The target is a HicB family protein from Acaryochloris marina, possibly a single domain of it. The site spans exposed β-strands, the neighbouring loops and a helix rich in acidic side chains. The binder is a nanobody.

Target sequence: MKYKGYESVVEFDANDQIFFGRVLGIRDVIAFDGQTADELKQSFHNVIDDYLADCQQVGKDPSQSK

Starting nanobody: DVQLQESGGGSVQAGGSLTLSCTASGLVSIIGNVGWYRQAPGKERELIATITRRGITLYKDSVQGRFIITRDNTGDNTKSTVTLQMNRLKPEDTAVYYCNTIGTPTGPGTWGQGTRVTVSS

Backbone model:
Amino acid sequence: MKYKGYESVVEFDANDQIFFGRVLGIRDVIAFDGQTADELKQSFHNVIDDYLADCQQVGKDPSQSK
Amino acid sequence: DVQLQESGGGSVQAGGSLTLSCTASGLVSIIGNVGWYRQAPGKERELIATITRRGITLYKDSVQGRFIITRDNTGDNTKSTVTLQMNRLKPEDTAVYYCNTIGTPTGPGTWGQGTRVTVSS
């Protein structure tokens, strides 16, 4: 999935029956999950928005995926 | 807003262990994804470990296999604690450690003051 220049990969955990993802190509370790594809997409957007806001608060340049 | 408070920092010799805790204040409903960050003097704050709402974990390579992030969800989500177990500590792990929420629907969390970890050789 792509959002605001960030890319993610998605996996399914059959044991817990959840979708989860991680953001690619950045130093920080950002993960998210969802029980449906729509929830997972919203979760991805939320973690990126919060990451960008957190970086601004602490004066950190956000890493970007290429 | 959800505020998380860090505790459990201290001084330890290399090879030692510490357990950090992250407890919610303010809204006590569901705490979403939580990340542990650290910041050494003169360096950027880095996100080193995360646990998703449903318990999926991801670690930076520098801490993988030494640090363990866990969460205690009581099932009804009335109280949540996120824990960072730090094992085989090294002097380069010396930093102020922070926890914060990641990807909450109500917006970004508020940073706490952190908990200091000092690892001496």

All structures and changes in binding here come from computation, not measurement. Numbering runs sequentially along each chain rather than by an antibody scheme.

## Mutant 1: T52→P and R54→T

In the nanobody's CDR2, T52 lies against target A31, F32 and D33, hydrogen-bonding to D33, while R54 forms salt bridges with target D33 and E39. The replacements sharply weaken predicted binding and are discarded. No reliable pose emerges, perhaps because both remove side-chain bonds to D33.

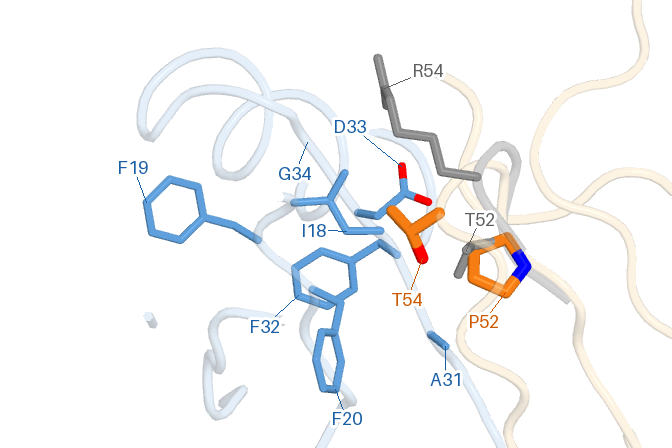
T52→P and R54→T overlaid on the earlier pose near target F20 and A31–G34, with old side chains gray, new ones orange and target residues blue. Each close-up shows one of several predicted models, with close polar atoms joined by dashes; the text counts only contacts that most of the models share.

## Mutant 2: T52→I and I56→H

T52 again changes, now with CDR2's I56, which rests on target F20. In the model, the pair appears to disfavor binding strongly and is dropped. The complex is too uncertain to interpret, though isoleucine cannot supply threonine's hydrogen bond.

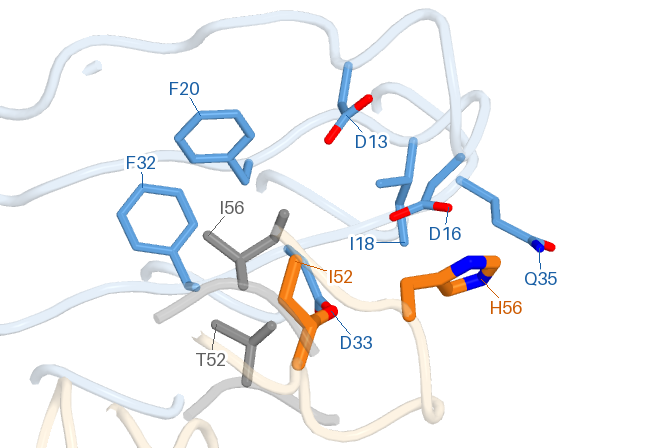
T52→I and I56→H near target I18, F20, F32 and D33.

## Mutant 3: R54→Y and T104→S

Besides its salt bridges, R54 touches target I18 and Q35; CDR3's T104 makes a backbone hydrogen bond to target D50. These replacements seem favorable to predicted binding, and the mutant becomes the working design.

Y54 keeps the backbone bond to target D33, extends over G34 and hydrogen-bonds to E39, which also gains a salt bridge from nanobody R53. S104 only grazes the helix, so the ring's broad packing is the likelier, though unproven, cause.

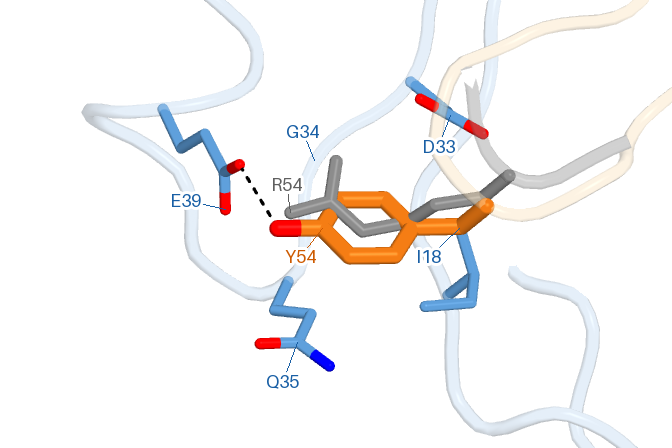
R54→Y among target I18, D33, G34, Q35 and E39.

## Mutant 4: G32→S and I102→Y

G32 in CDR1 has no lasting contact, and I102 in CDR3 touches target V47. Computed against the working design, the outcome is positive for binding, and both are kept.

Y102 still meets target V47 but also packs against A31 and hydrogen-bonds to its backbone, while framework L47 forms a backbone bond with target V29. S32 remains out of contact, which points toward the tyrosine tying helix and strand together.

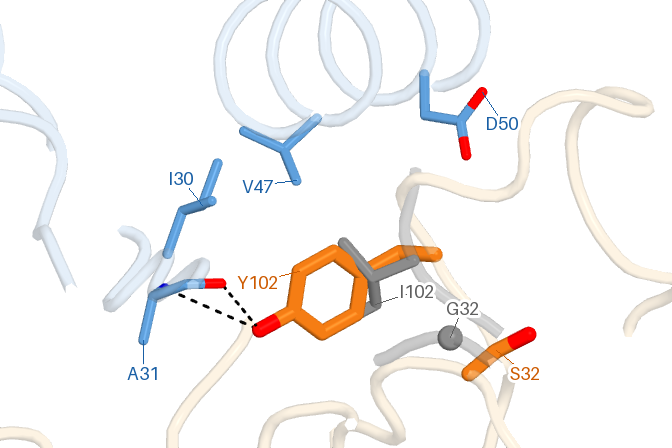
I102→Y and G32→S with target I30, A31, V47 and D50.

## Mutant 5: I56→V and P105→R

I56 sits on target F20, and CDR3's P105 brushes target N46. The replacements leave predicted binding about unchanged and are not kept. Valine preserves the F20 contact, suggesting that a smaller hydrophobe suffices. R105 reaches target Q42 without finding an acidic partner.

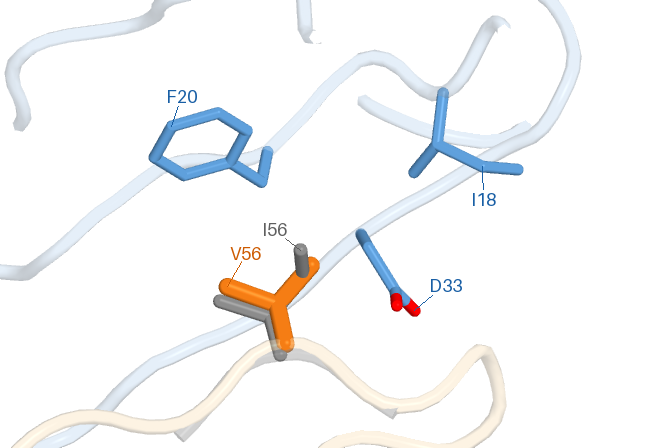
I56→V beside target I18, F20 and D33.

## Mutant 6: L58→R and G103→L

CDR2's L58 packs against target R22, V29 and A31; CDR3's G103 bonds through its backbone to target D50. Together, the replacements appear highly unfavorable to modelled binding and are dropped. No dependable pose results. Arginine might be repelled by target R22, or leucine might crowd the helix.

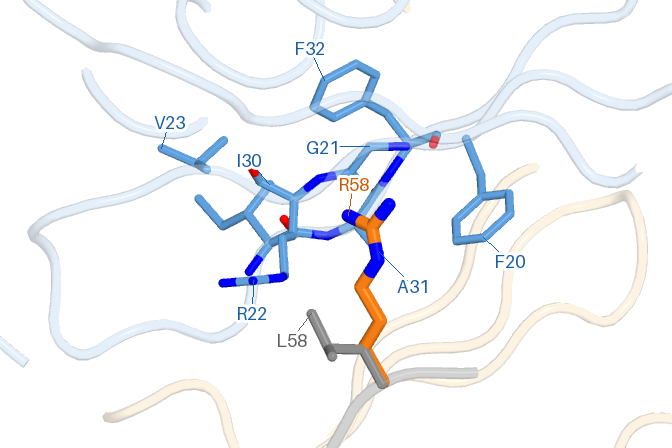
L58→R overlaid on the earlier pose near target F20, R22 and A31.

## Mutant 7: R53→W and G103→R

CDR2's R53 pairs with target E39, and G103 holds target D50. This combination seems very damaging to predicted binding, so the working design stays. The pose is unresolved; a lost salt bridge and added bulk at 103 are both plausible causes.

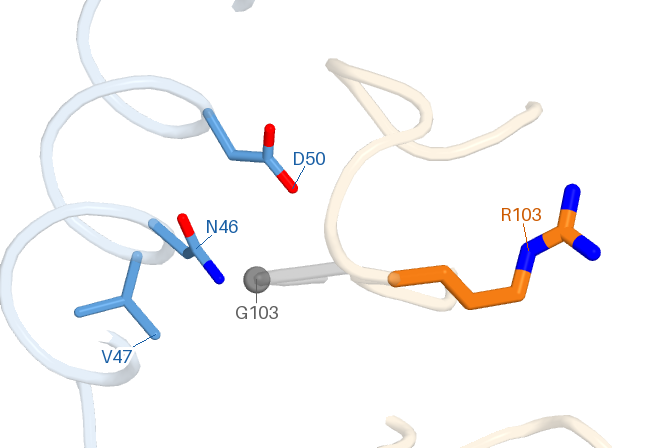
G103→R overlaid on the earlier pose near target N46, V47 and D50.

## Mutant 8: L58→M and Y102→Q

L58 covers target R22, V29 and A31, while Y102 spans target A31 and V47. The computed outcome is negative for binding, and neither is kept.

M58 trades target V29 for F20. Q102 loses the hold on target A31 and only skims the helix, and nanobody L47 loses its backbone bond. Glutamine probably cannot fill the ring's space.

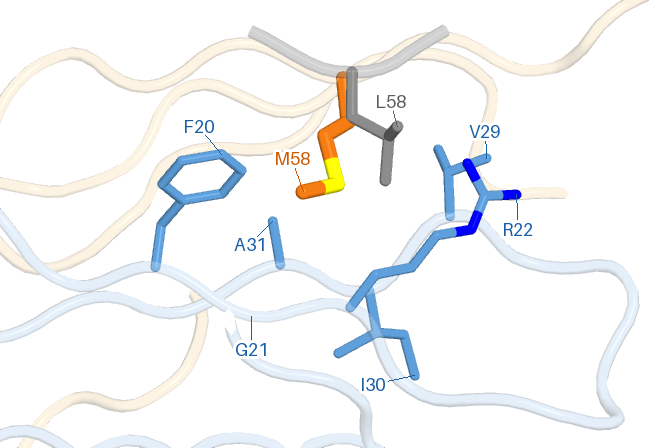
L58→M among target F20, R22, V29 and A31.

## Mutant 9: R53→N and Y54→K

R53 and Y54 both bond to target E39, with Y54 also covering I18 and D33–Q35. The replacements weaken predicted binding and are set aside. N53 makes little contact, and K54 retains target I18, D33 and Q35 but not G34. Neither engages E39, which may explain the decline.

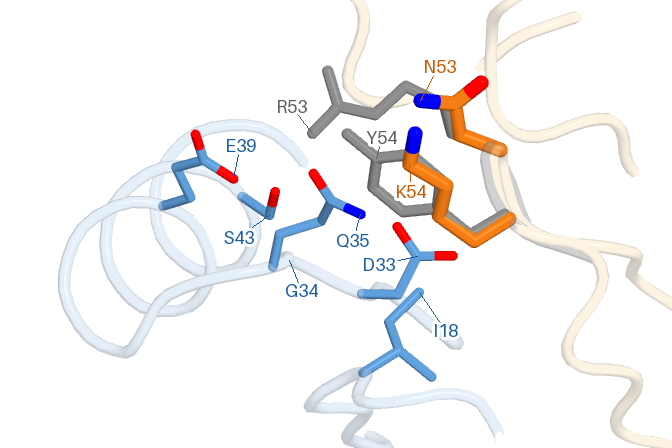
R53→N and Y54→K near target I18, D33, Q35 and E39.

## Mutant 10: N33→H and R53→N

CDR1's N33 lightly touches target A31, D33 and V47, and R53 supplies its salt bridge to E39. The pair appears to disfavor modelled binding heavily and is discarded.

H33 gains contact with target F32 and S43, but the salt bridge disappears, as do backbone bonds from framework R45 and L47. The larger ring may wedge the surfaces apart.

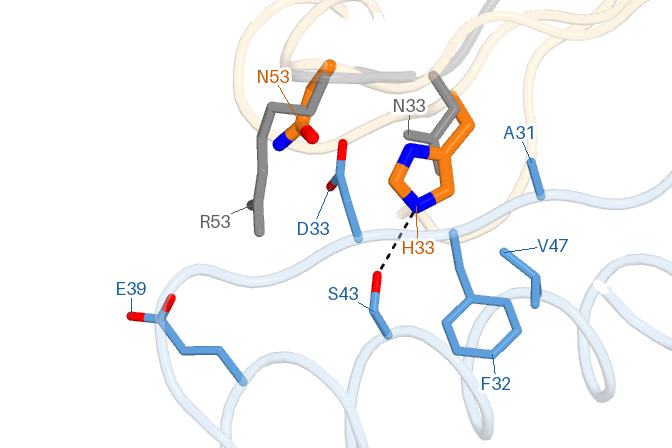
N33→H and R53→N near target A31–D33, E39 and S43.

## Mutant 11: T50→Y and Y54→S

CDR2's T50 sits in light contact with target V29 and A31; Y54 spreads from target I18 to E39. These replacements seem strongly unfavorable to predicted binding and are not kept. With no trustworthy pose, crowding at 50 and lost packing at 54 both remain possible.

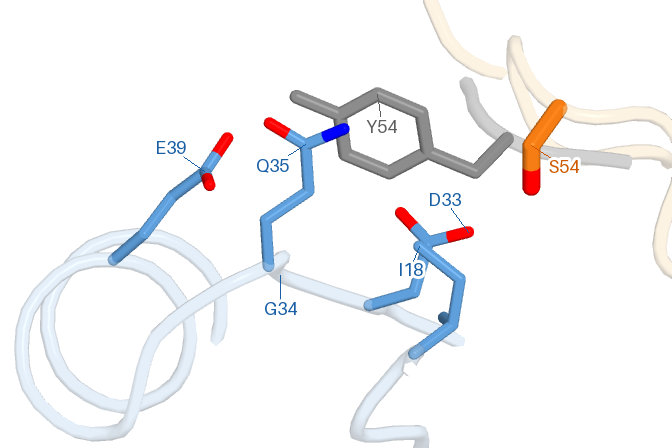
Y54→S overlaid on the earlier pose near target I18, D33–Q35 and E39.

## Mutant 12: S104→Y and P105→R

Both CDR3 residues graze target N46, and S104 also brushes D50. The computed outcome is positive for binding, and this becomes the working design.

R105 now lies along target D50 and forms a salt bridge with target D54, while nanobody G103 and G109 gain backbone bonds to target N46 and Q57. Nanobody R45 and R53 lose salt bridges. Y104 touches only lightly, but since R105 gave no gain in mutant 5, the tyrosine may help orient it toward the acidic patch.

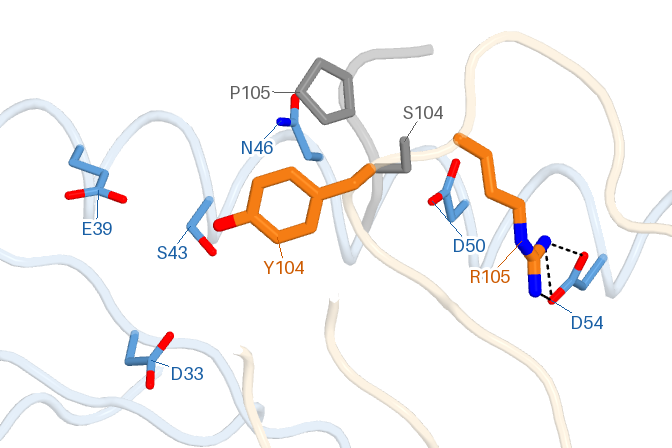
S104→Y and P105→R with target E39, S43, N46, D50 and D54.

## Mutant 13: R53→Y and Y54→N

R53 now only brushes target D33 and E39, whereas Y54 remains broadly engaged. The replacements weaken predicted binding and are dropped. Y53 contributes little contact. N54 adds a hydrogen bond to target D33 but gives up G34, Q35 and E39, apparently a poor exchange.

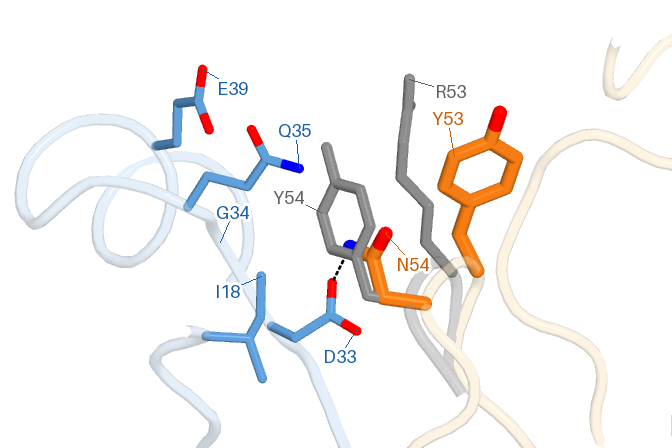
R53→Y and Y54→N near target I18, D33–Q35 and E39.

## Mutant 14: Y59→F and G103→N

CDR2's Y59 grazes target V29, and G103's backbone bonds to target N46 and D50. The pair appears to disfavor modelled binding severely and is discarded. As with every replacement at 103, no credible pose emerges. This suggests little room for a side chain, though none was tried alone.

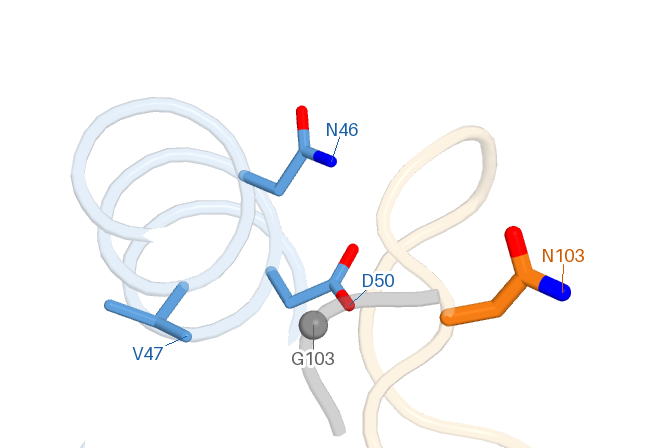
G103→N overlaid on the earlier pose near target N46, V47 and D50.

## Mutant 15: Y102→H and Y104→P

Y102 packs against target I30, A31 and V47, and Y104 skims target D33 and the helix. The changes seem unfavorable to predicted binding and are not kept.

H102 retains only target V47. P104 meets target N46, but nanobody G103 loses its bond there. Histidine is probably too short to reach the strand, and proline may constrain the loop.

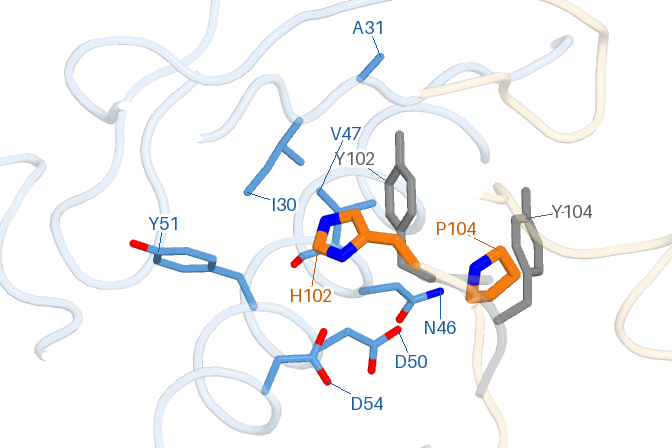
Y102→H and Y104→P near target I30, A31, N46, V47 and D50.

## Mutant 16: Y54→F and I56→P

Y54 hydrogen-bonds to target E39 beside its packing contacts, and I56 rests on target F20. The computed outcome is essentially flat for binding, so the working design stays.

F54 keeps target I18 and D33–Q35, nanobody R53 takes over E39, and P56 still meets F20. The ring thus seems more important than its hydroxyl.

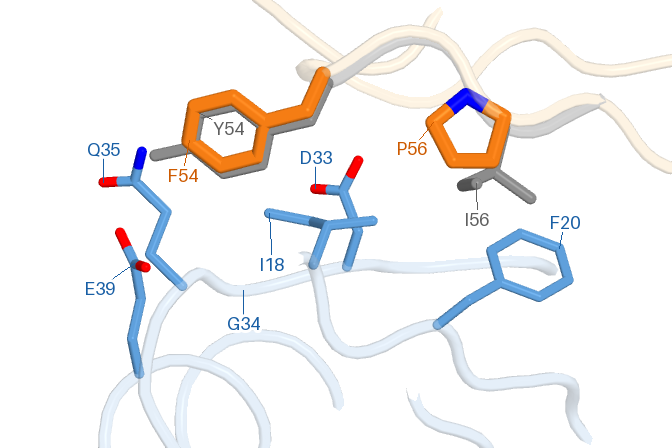
Y54→F and I56→P with target I18, F20, D33–Q35 and E39.

## Mutant 17: Y59→G and Y104→K

Both tyrosines touch lightly, Y59 at target V29 and Y104 at target D33 and the helix. The replacements greatly weaken predicted binding and are dropped.

The pose shifts, breaking framework contacts with target R27 and K60. G59 loses touch, and K104 merely brushes target D50. Such slight original contacts hardly explain the loss; the rings may support the nanobody's own structure.

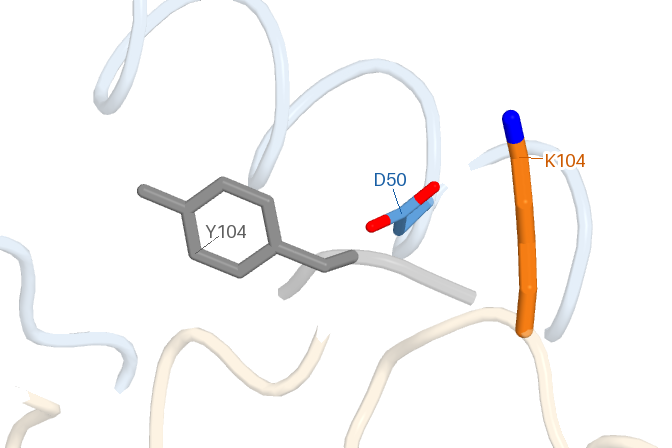
Y104→K near target D50, with the old binder overlaid on the new pose.

## Mutant 18: Y54→V and R105→K

Y54 covers the patch around target D33, and R105 engages target D50 and D54. The pair appears to disfavor modelled binding and is set aside. K105 preserves the salt bridge, whereas V54 touches only target D33, making lost packing the likelier cause.

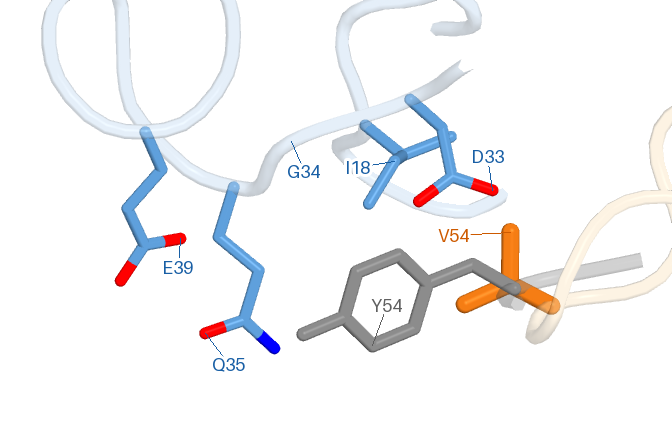
Y54→V near target I18, D33–Q35 and E39.

## Mutant 19: N33→V and R105→H

N33 grazes target A31, D33 and V47, while R105 pairs with target D54. These replacements seem very unfavorable to predicted binding and are not kept.

H105, shorter and mostly neutral, loses steady contact. V33 only brushes target A31, and framework R45 and L47 lose their backbone bonds as in mutant 10, so both positions may contribute.

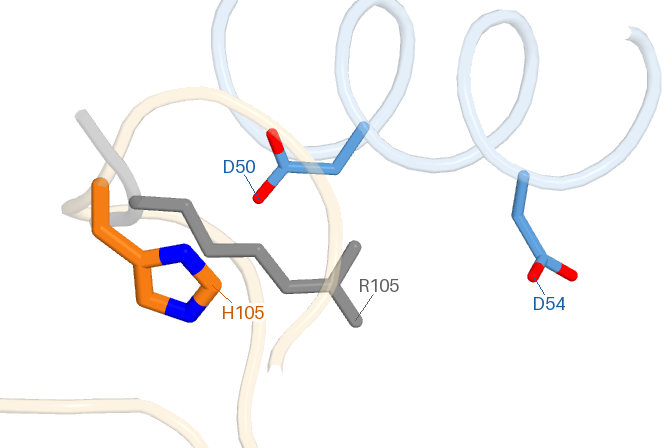
R105→H near target D50 and D54.

## The final design

Mutant 12 is the best overall and is predicted to bind far better than the start, with a confidently modelled interface. It carries G32→S, R54→Y, I102→Y, T104→Y and P105→R.

Final nanobody: DVQLQESGGGSVQAGGSLTLSCTASGLVSIISNVGWYRQAPGKERELIATITRYGITLYKDSVQGRFIITRDNTGDNTKSTVTLQMNRLKPEDTAVYYCNTYGYRTGPGTWGQGTRVTVSS

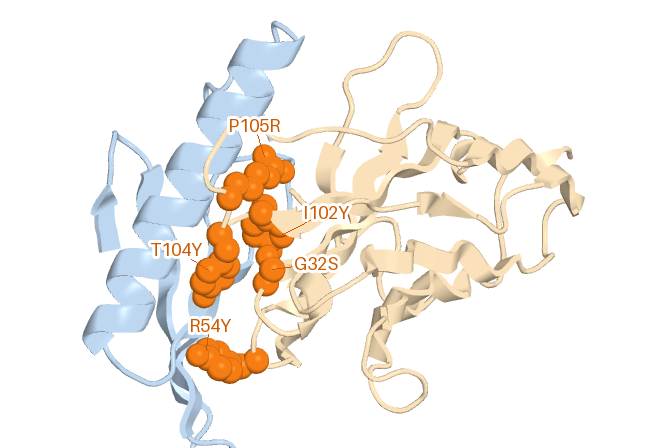
The final complex, with the target pale blue, the nanobody pale orange and side chains that differ from the start as orange spheres.

Because replacements came in pairs, preferences at single positions are inferences. Along the target's strands, the predictions favor an aromatic ring at nanobody position 54 over target I18 and D33–Q35, threonine at 52 bonding to D33, and a modest nonpolar side chain at 56 against F20. Nanobody L47 and L58 cover the surface around target V29, and Y102 links target A31 to V47.

Along the helix, they favor glycine at nanobody position 103, whose backbone meets target N46 and D50, followed by tyrosine at 104 and a long positive side chain at 105 for target D54. They argue against adding a side chain at 103, replacing the rings at 54 or 102 with smaller or flexible groups, crowding position 50, or disturbing N33 and Y59, which may matter more than their light contacts suggest.